# Designing a nanobody against a PTS EIIB protein

The target is a PTS EIIB type-2 domain-containing protein from Eubacteriales, possibly just one domain of it.

Target sequence: MIMKKLKVIIACGSGAVTSTMCSGIVKEIAENNGISAEVTTCSIMEFESQHQSYDVKFTTMGYKFPEEEKYAMNIFPLITGLNAAACKEKIAQMLINAAQEK

Starting nanobody, numbered sequentially along the chain: QVQLQESGGGLVQPGGSLRLSCAASGDFDSINGVGWYRQAPGHQRELVAVKAGASFIKYTESVKGRFTISRDNARKMVYLQMNSLKPEDTAVYYCNALVLLSMGEDPEYDDYWGQGTQVTVSS

Predicted structure:
């Protein structure tokens, strides 16, 4: 049973369609896996100042996470559609793992 | 580069219909997602409809079943069909397009907005 809400942040720049699509997909994956998630989208500048307070971190840009960030990944394949299914599977596993640790 | 120009707005009575058009100039084939957003006076711009990527489609709850987003690649057009219009649909409607600039190791994308078209649903 997953009792606590995950805080998820997505750096989408300022693109409206990108923000809508990425947050929608991540929320859907969380719901399909029984995970309560609060998803926030932001610019890269806001991301750099805020992301440390979040459980799971996604970017759609060429941002490189330090190796010690366990729950962070690039989700650009959702935007291109190339390998999007594999990307969704990785997102799901990351959300599950983060929710179990919380 | 892509430029967007909306048209088809206007004054309509409740229950009526309008079709908004968004004409794209430039590299239409680089558009990987399209959306309609709206802003009423005193409110923030809000989602109306998005169609993006392979199969993502989303409508805000208040327009589901009444509005339909579509894209015509041959005509380089994006549409929003609006049926059963209500006074609360009154707003400036904006077209937005997601454009892929690079699909390499350093992905690049940008978004483009139109100028907006006014939709007024009289009471």
């Amino acid at each position: 049973m997953i009792m606590k809400k995950l805080k998820v942040i997505i750096a989408c720049g300022s693109g409206a369609v990108t923000s809508t699509m990425c947050s929608g997909i991540v929320k859907e994956i969380a719901e399909n896996n029984g995970i309560s998630a609060e998803v926030t989208t932001c610019s890269i500048m806001e991301f750099e100042s805020q992301h440390q307070s979040y459980d799971v971190k996604f970017t759609t840009m060429g941002y490189k996470f330090p190796e010690e960030e366990k729950y962070a990944m690039n989700i650009f394949p959702l935007i291109t559609g190339l390998n999007a299914a594999a990307c969704k599977e990785k997102i799901a596993q990351m959300l599950i793992n983060a929710a179990q640790e919380k | 580069q892509v430029q967007l120009q909306e048209s088809g707005g206007g004054l309509v009575q409740p229950g009526g219909s309008l079709r908004l058009s968004c004409a794209a100039s430039g590299d239409f084939d680089s558009i990987n997602g399209v959306g309609w957003y709206r802003q009423a006076p005193g409110h923030q711009r809000e989602l109306v409809a998005v169609k993006a990527g392979a199969s993502f489609i989303k409508y805000t709850e208040s327009v589901k079943g009444r509005f339909t987003i579509s894209r015509d690649n041959a005509r380089k057009m994006v549409y929003l069909q609006m049926n059963s219009l209500k006074p609360e649909d009154t707003a400036v409607y904006y077209c937005n397009a997601l454009v892929l600039l690079s699909m390499g190791e350093d992905p690049e994308y940008d978004d483009y907005w139109g100028q907006g078209t006014q939709v007024t649903v009289s009471s």

All structures and binding effects here are computed estimates that only experiments could confirm.

## The CDR loops

Problem: What do the nanobody edits Ser55 to Gly in CDR2 and Glu108 to Arg in CDR3 do?

Solution: The variant is a better predicted binder and becomes the incumbent. Position 55 makes no lasting contact, and either side chain at 108 only grazes target Phe76, so contacts do not explain the gain.

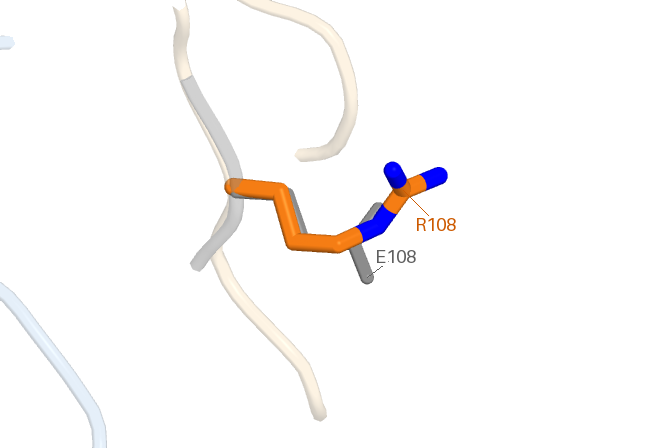
Glu108 to Arg, with no target residue near enough to draw; close-ups show old side chains gray, new ones orange and target residues blue. Dashes in these pictures mark polar contacts in a single prediction; the text counts only contacts that most of the models share.

Problem: How do Ala52 to Leu in CDR2 and Asp111 to Asn in CDR3 fare?

Solution: They give a far poorer predicted binder, with no reliable pose. Ala52 rested on target Met21, and Asp111 on target Gly15. Leucine may crowd the first site, or the lost charge may matter at the second.

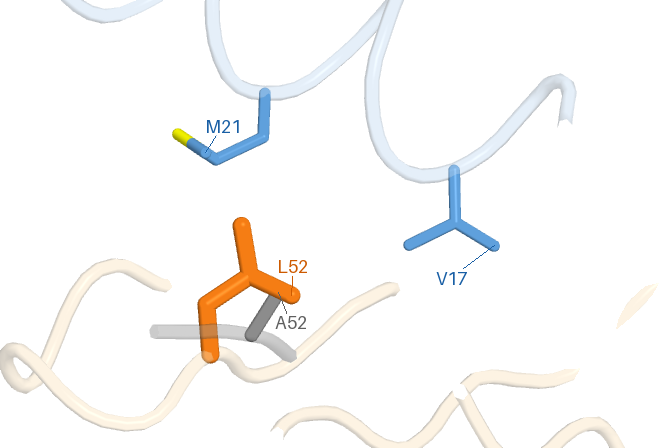
Ala52 to Leu, with target Val17 and Met21.

Problem: What follows from Val50 to Gln and Phe56 to Ser, both in CDR2?

Solution: This is a much poorer predicted binder that cannot be placed confidently. Val50 met target Val17 and Thr20, while Phe56 covered target Thr20, Met21, Gly24 and Ile25. Polar replacements probably suit this largely hydrophobic helix face badly.

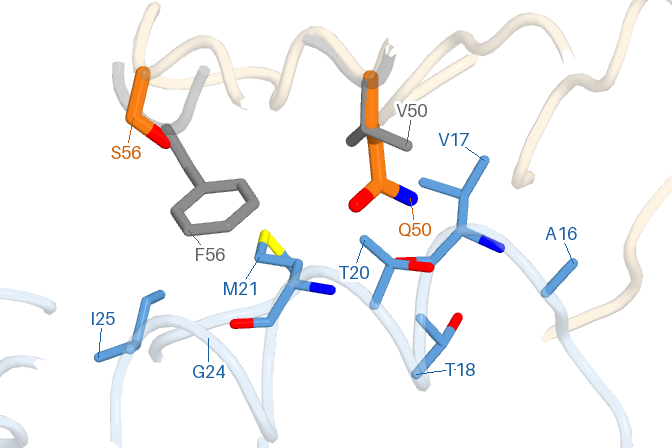
Phe56 to Ser and Val50 to Gln, laid onto the earlier pose, with target Val17, Thr20, Met21 and Ile25.

Problem: Consider Gly33 to Asn in CDR1 with Pro107 to Arg in CDR3. What happens?

Solution: The variant is a far poorer predicted binder, its pose uncertain. Gly33 skimmed target Val17, and Pro107 lay against target Phe76. Replacing glycine or proline can reshape a loop, so either edit could be responsible.

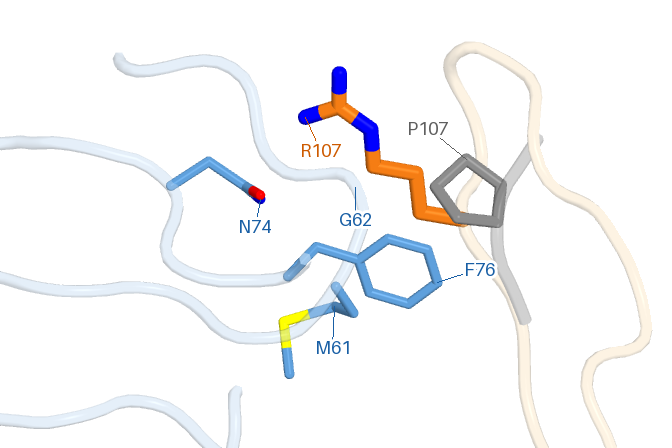
Pro107 to Arg, with target Met61, Gly62, Asn74 and Phe76.

Problem: What about the aromatic positions, with Phe56 to Trp and, in CDR3, Tyr109 to Gly?

Solution: A much poorer predicted binder results, without a trustworthy pose. Tyr109 hydrogen-bonded to target Thr60 and the Cys12 backbone, and nestled among target Thr18, Thr60, Phe76 and Ile79. Glycine can replace none of those side-chain contacts, though tryptophan may also fit the target helix badly.

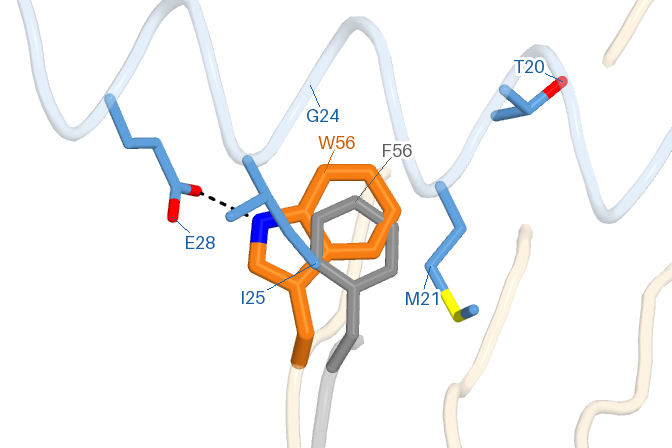
Phe56 to Trp, with target Thr20, Met21, Gly24, Ile25 and Glu28.

Problem: How does Ala52 to Val fare alongside Met103 to His in CDR3?

Solution: The pair makes a poorer predicted binder. Val52 still meets target Met21, but His103 gives up methionine's packing against target Thr80 and Leu82, and binder Phe56 loses target Thr20 and Gly24. New hydrogen bonds to target Gly13 and Ser14 apparently fail to compensate.

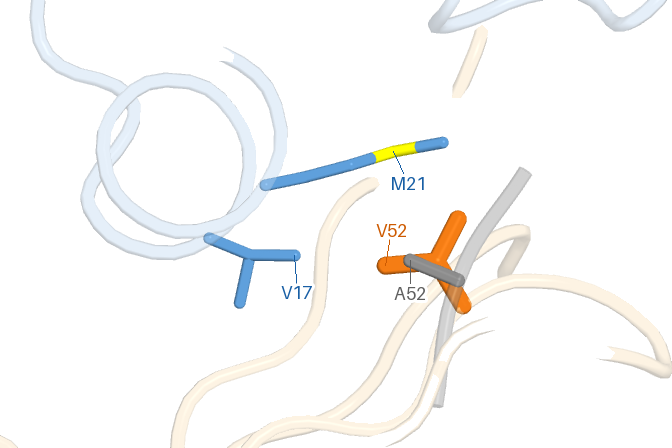
Ala52 to Val, with target Val17 and Met21.

Problem: What comes of Val34 to Thr and Gly35 to Asp in CDR1, plus Leu100 to Gly and Asp111 to Ser in CDR3?

Solution: The variant is a far poorer predicted binder, and no dependable pose emerges. Leu100's side chain lay against target Thr80 and Asp111's against target Gly15, while the CDR1 pair brushed target Val17. Lost packing or misplaced charge could each contribute.

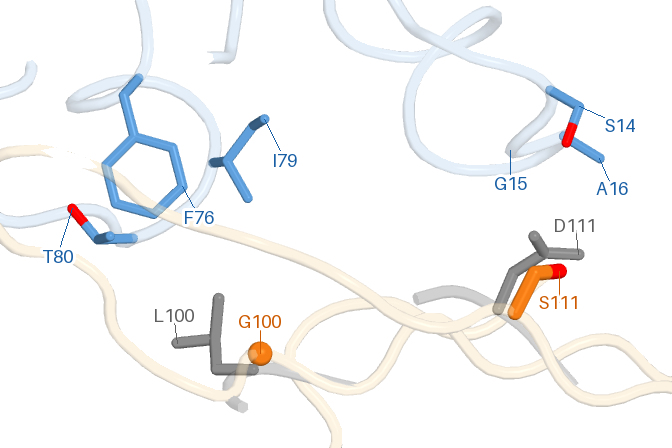
Asp111 to Ser and Leu100 to Gly, laid onto the earlier pose, with target Gly15, Phe76, Ile79 and Thr80.

## CDR3 and its surroundings

Problem: What do Ser102 to Pro and Tyr109 to Glu do?

Solution: They yield a much poorer predicted binder of uncertain pose. Ser102 hardly reached target Phe76, whereas Tyr109 combined packing with hydrogen bonds. Glutamate probably cannot stand in for that ring, although proline may also distort the loop.

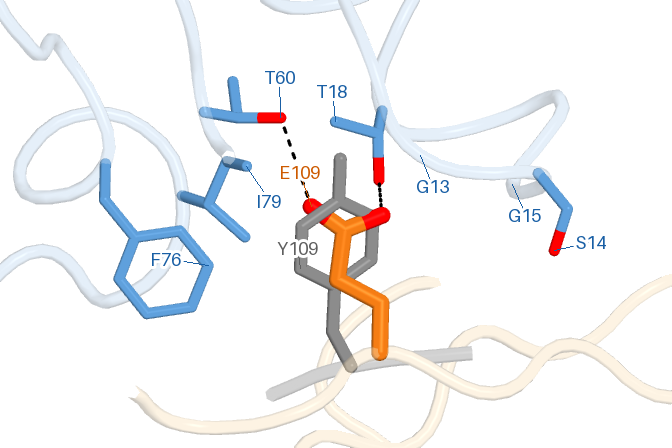
Tyr109 to Glu, with target Thr18, Thr60, Phe76 and Ile79.

Problem: What if Gly55 to Ser, a reversion, accompanies Leu100 to Ile?

Solution: This variant is a poorer predicted binder. Position 55 still has no stable contact. Ile100 meets target Phe76 instead of Thr80, and binder Tyr109 gains target Met61. Isoleucine's branching may fit less well, or glycine may suit CDR2 better.

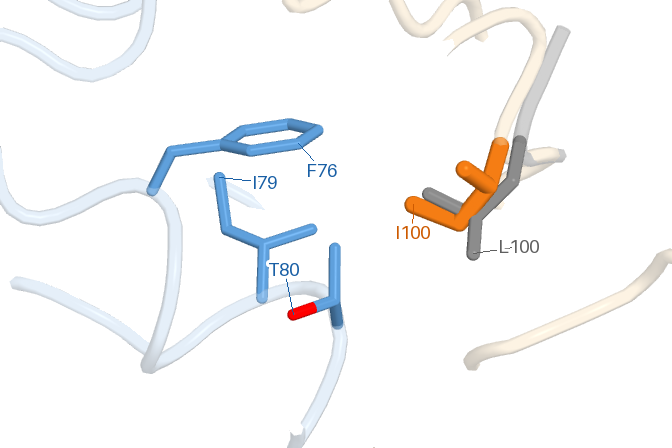
Leu100 to Ile, with target Phe76, Ile79 and Thr80.

Problem: How do Asn96 to Ile and Asp111 to Glu, at the base of CDR3, fare?

Solution: Together they make a better predicted binder, the new incumbent. Ile96 keeps the contact with target Val17. Where Asp111 simply leaned on target Gly15, Glu111 also hydrogen-bonds to the backbone of target Ala16, Val17 and Thr18, and to Thr18's side chain.

The longer acid probably reaches the free backbone NH groups at this helix's start, which welcome negative charge. Meanwhile binder Tyr37 loses its bond to target Val17, and binder Leu47 its contact with target Thr20.

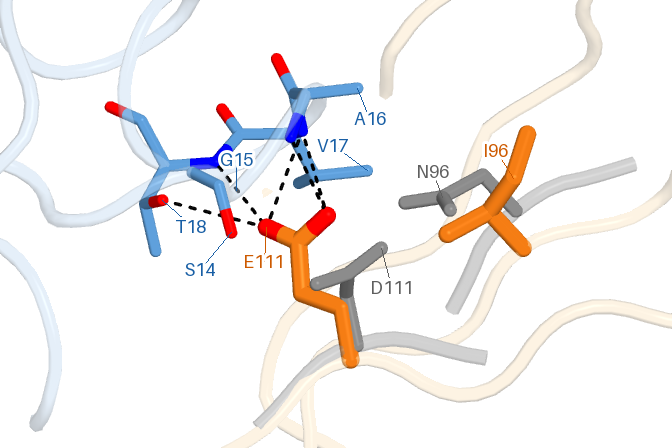
Asp111 to Glu and Asn96 to Ile, with target Gly15, Ala16, Val17 and Thr18.

## Around target residues 76 to 82

Problem: What is the effect of Asn32 to Trp in CDR1, Gly53 to Asn and Ala54 to Pro in CDR2, and Ile96 to Ala?

Solution: A better predicted binder emerges, and all these edits enter the incumbent. Trp32 keeps the hydrogen bond to target Ile79's backbone and trades the one to Thr80 for packing. Pro54 newly meets target Gly81, while Asn53 and Ala96 barely reach the target.

Binder Tyr37 and Leu47 regain their contacts, and target Ile79 now packs with binder Leu100 rather than Leu98 and Tyr109. Added nonpolar coverage may help, but no edit is isolated.

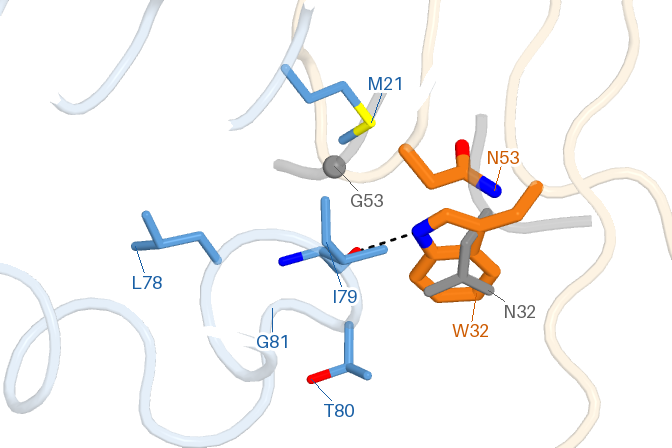
Asn32 to Trp and Gly53 to Asn, with target Met21, Ile79, Thr80 and Gly81.

Problem: How does CDR3 take Leu100 to Phe, Ser102 to Thr, Gly104 to Glu and Pro107 to Arg?

Solution: The result is a far poorer predicted binder. Phe100 keeps leucine's partners, target Phe76, Ile79 and Thr80, but Arg107 loses proline's contacts with target Thr60 and Met61. Positions 102 and 104 lose their faint contacts, and binder Met103 leaves target Thr80 and Leu82, suggesting a loosened loop.

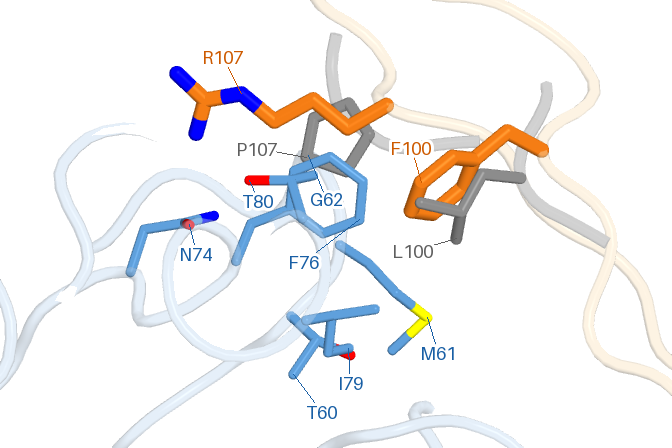
Pro107 to Arg and Leu100 to Phe, with target Thr60, Met61, Phe76, Ile79 and Thr80.

## Along the helix bearing target Val17

Problem: What happens with Gly35 to Val and Ala52 to Val?

Solution: This is a much poorer predicted binder, and its pose shifts. Val52 retains target Met21, but Val35 loses glycine's light touch on target Val17. Binder Trp32 moves from target Thr80 to Val17, and binder Tyr37 releases target Ala16. Extra bulk may prevent close seating.

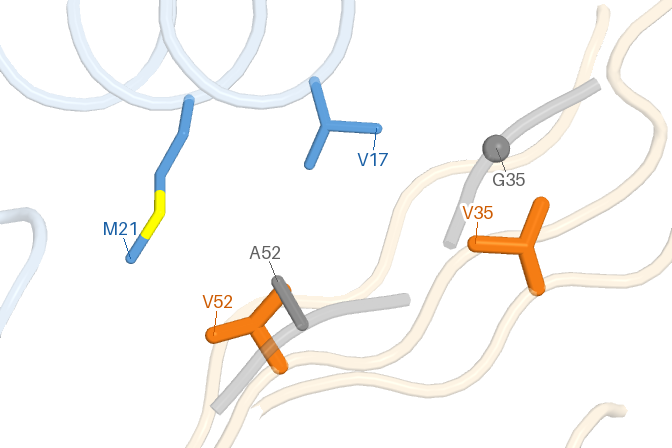
Ala52 to Val and Gly35 to Val, with target Val17 and Met21.

Problem: What do Phe56 to Leu and Arg108 to Pro bring?

Solution: They bring a far poorer predicted binder with no credible pose. Phe56 spanned target Thr20, Met21 and Ile25, which leucine may cover less well. Arg108 scarcely touched target Phe76, but proline could strain the backbone beside binder Tyr109.

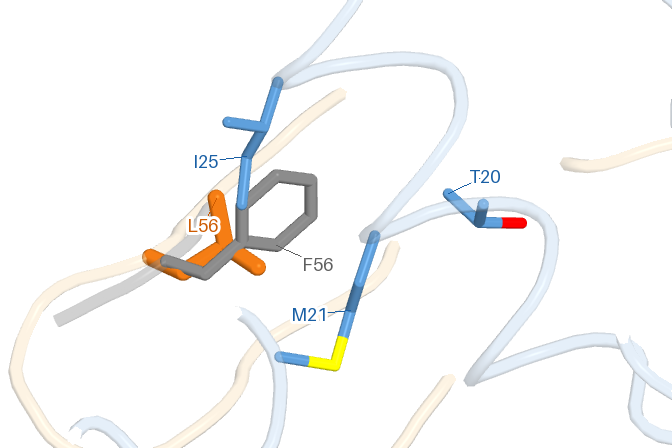
Phe56 to Leu, laid onto the earlier pose, with target Thr20, Met21 and Ile25.

Problem: How do Leu98 to Ile and Pro107 to Arg, both in CDR3, fare?

Solution: The variant cannot be placed reliably and is a much poorer predicted binder. Leu98 sat against target Val17 and Thr18, and Pro107 against target Thr60, Met61 and Phe76. Arg107 is again a suspect, though never tested alone.

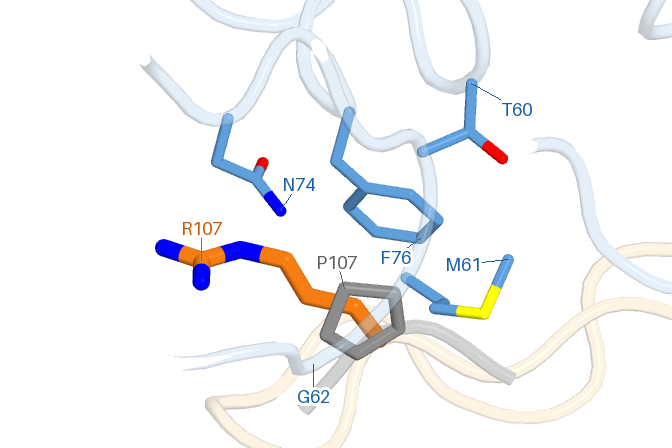
Pro107 to Arg, with target Thr60, Met61 and Phe76.

Problem: What follows from Gly35 to Asn, Ser102 to Val, Gly104 to Ser and Glu111 to Ser?

Solution: A far poorer predicted binder follows, its pose in doubt. The first three positions made only glancing contacts. Serine is probably too short for Glu111's bonds to the target helix, and Asn35 may add crowding.

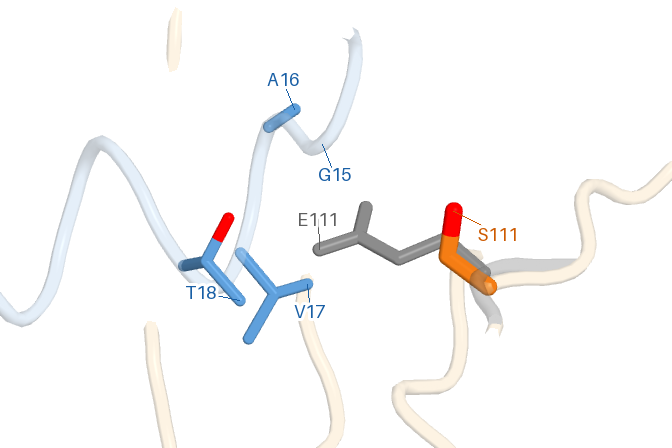
Glu111 to Ser, laid onto the earlier pose, with target Gly15, Ala16, Val17 and Thr18.

Problem: What is the effect of Leu98 to Tyr with Pro107 to Val?

Solution: This too is a much poorer predicted binder lacking a dependable pose. Tyrosine may be too large beside target Val17 and Thr18, and valine lacks the backbone constraint that proline supplied near target Phe76.

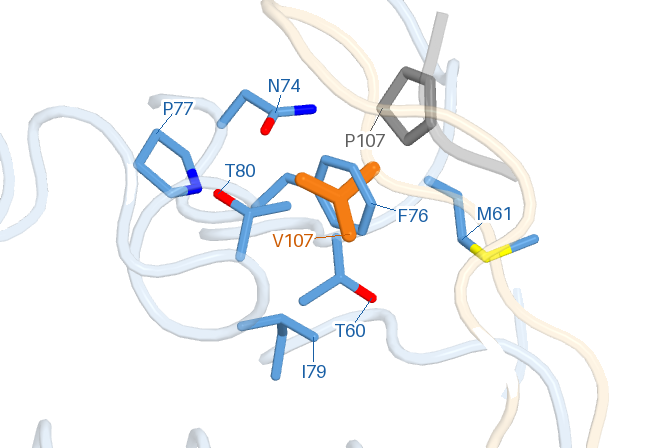
Pro107 to Val, laid onto the earlier pose, with target Thr60, Met61 and Phe76.

## What the target wants

The best design carries Trp32, Asn53, Pro54, Gly55, Ala96, Arg108 and Glu111. It is a far better predicted binder than the start, with a moderately confident interface.

Final sequence: QVQLQESGGGLVQPGGSLRLSCAASGDFDSIWGVGWYRQAPGHQRELVAVKANPGFIKYTESVKGRFTISRDNARKMVYLQMNSLKPEDTAVYYCAALVLLSMGEDPRYDEYWGQGTQVTVSS

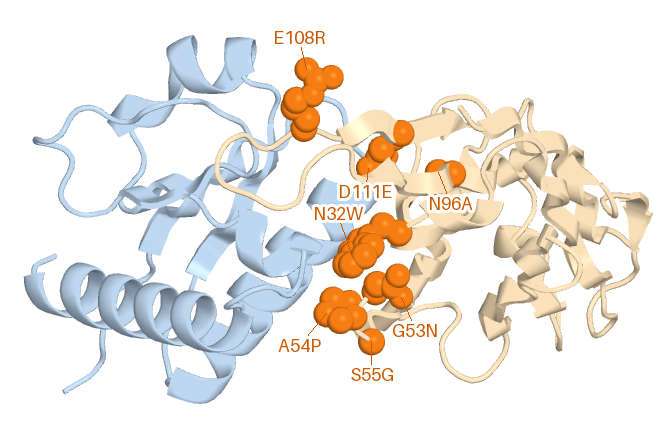
The final complex, target pale blue and binder pale orange, with side chains that differ from the start as orange spheres.

Edits always came in groups, so single-position preferences are inferences. The predictions favor binder Glu111 at the start of the target helix, with framework Tyr37 hydrogen-bonding nearby and Trp113 against target Ala16. Along that helix they favor nonpolar binder residues: Leu98, Val50, a small Ala52 and the ring of Phe56.

They also favor binder Tyr109 bonding to target Cys12 and Thr60, and a rigid Pro107 against target Met61 and Phe76. Around target residues 79 to 82, hydrophobic cover comes from binder Trp32, Pro54, Leu100 and Met103.

In the binder, the predictions argue against enlarging Gly35 or Ala52, replacing Phe56, Pro107 or Tyr109, and removing the acid at 111.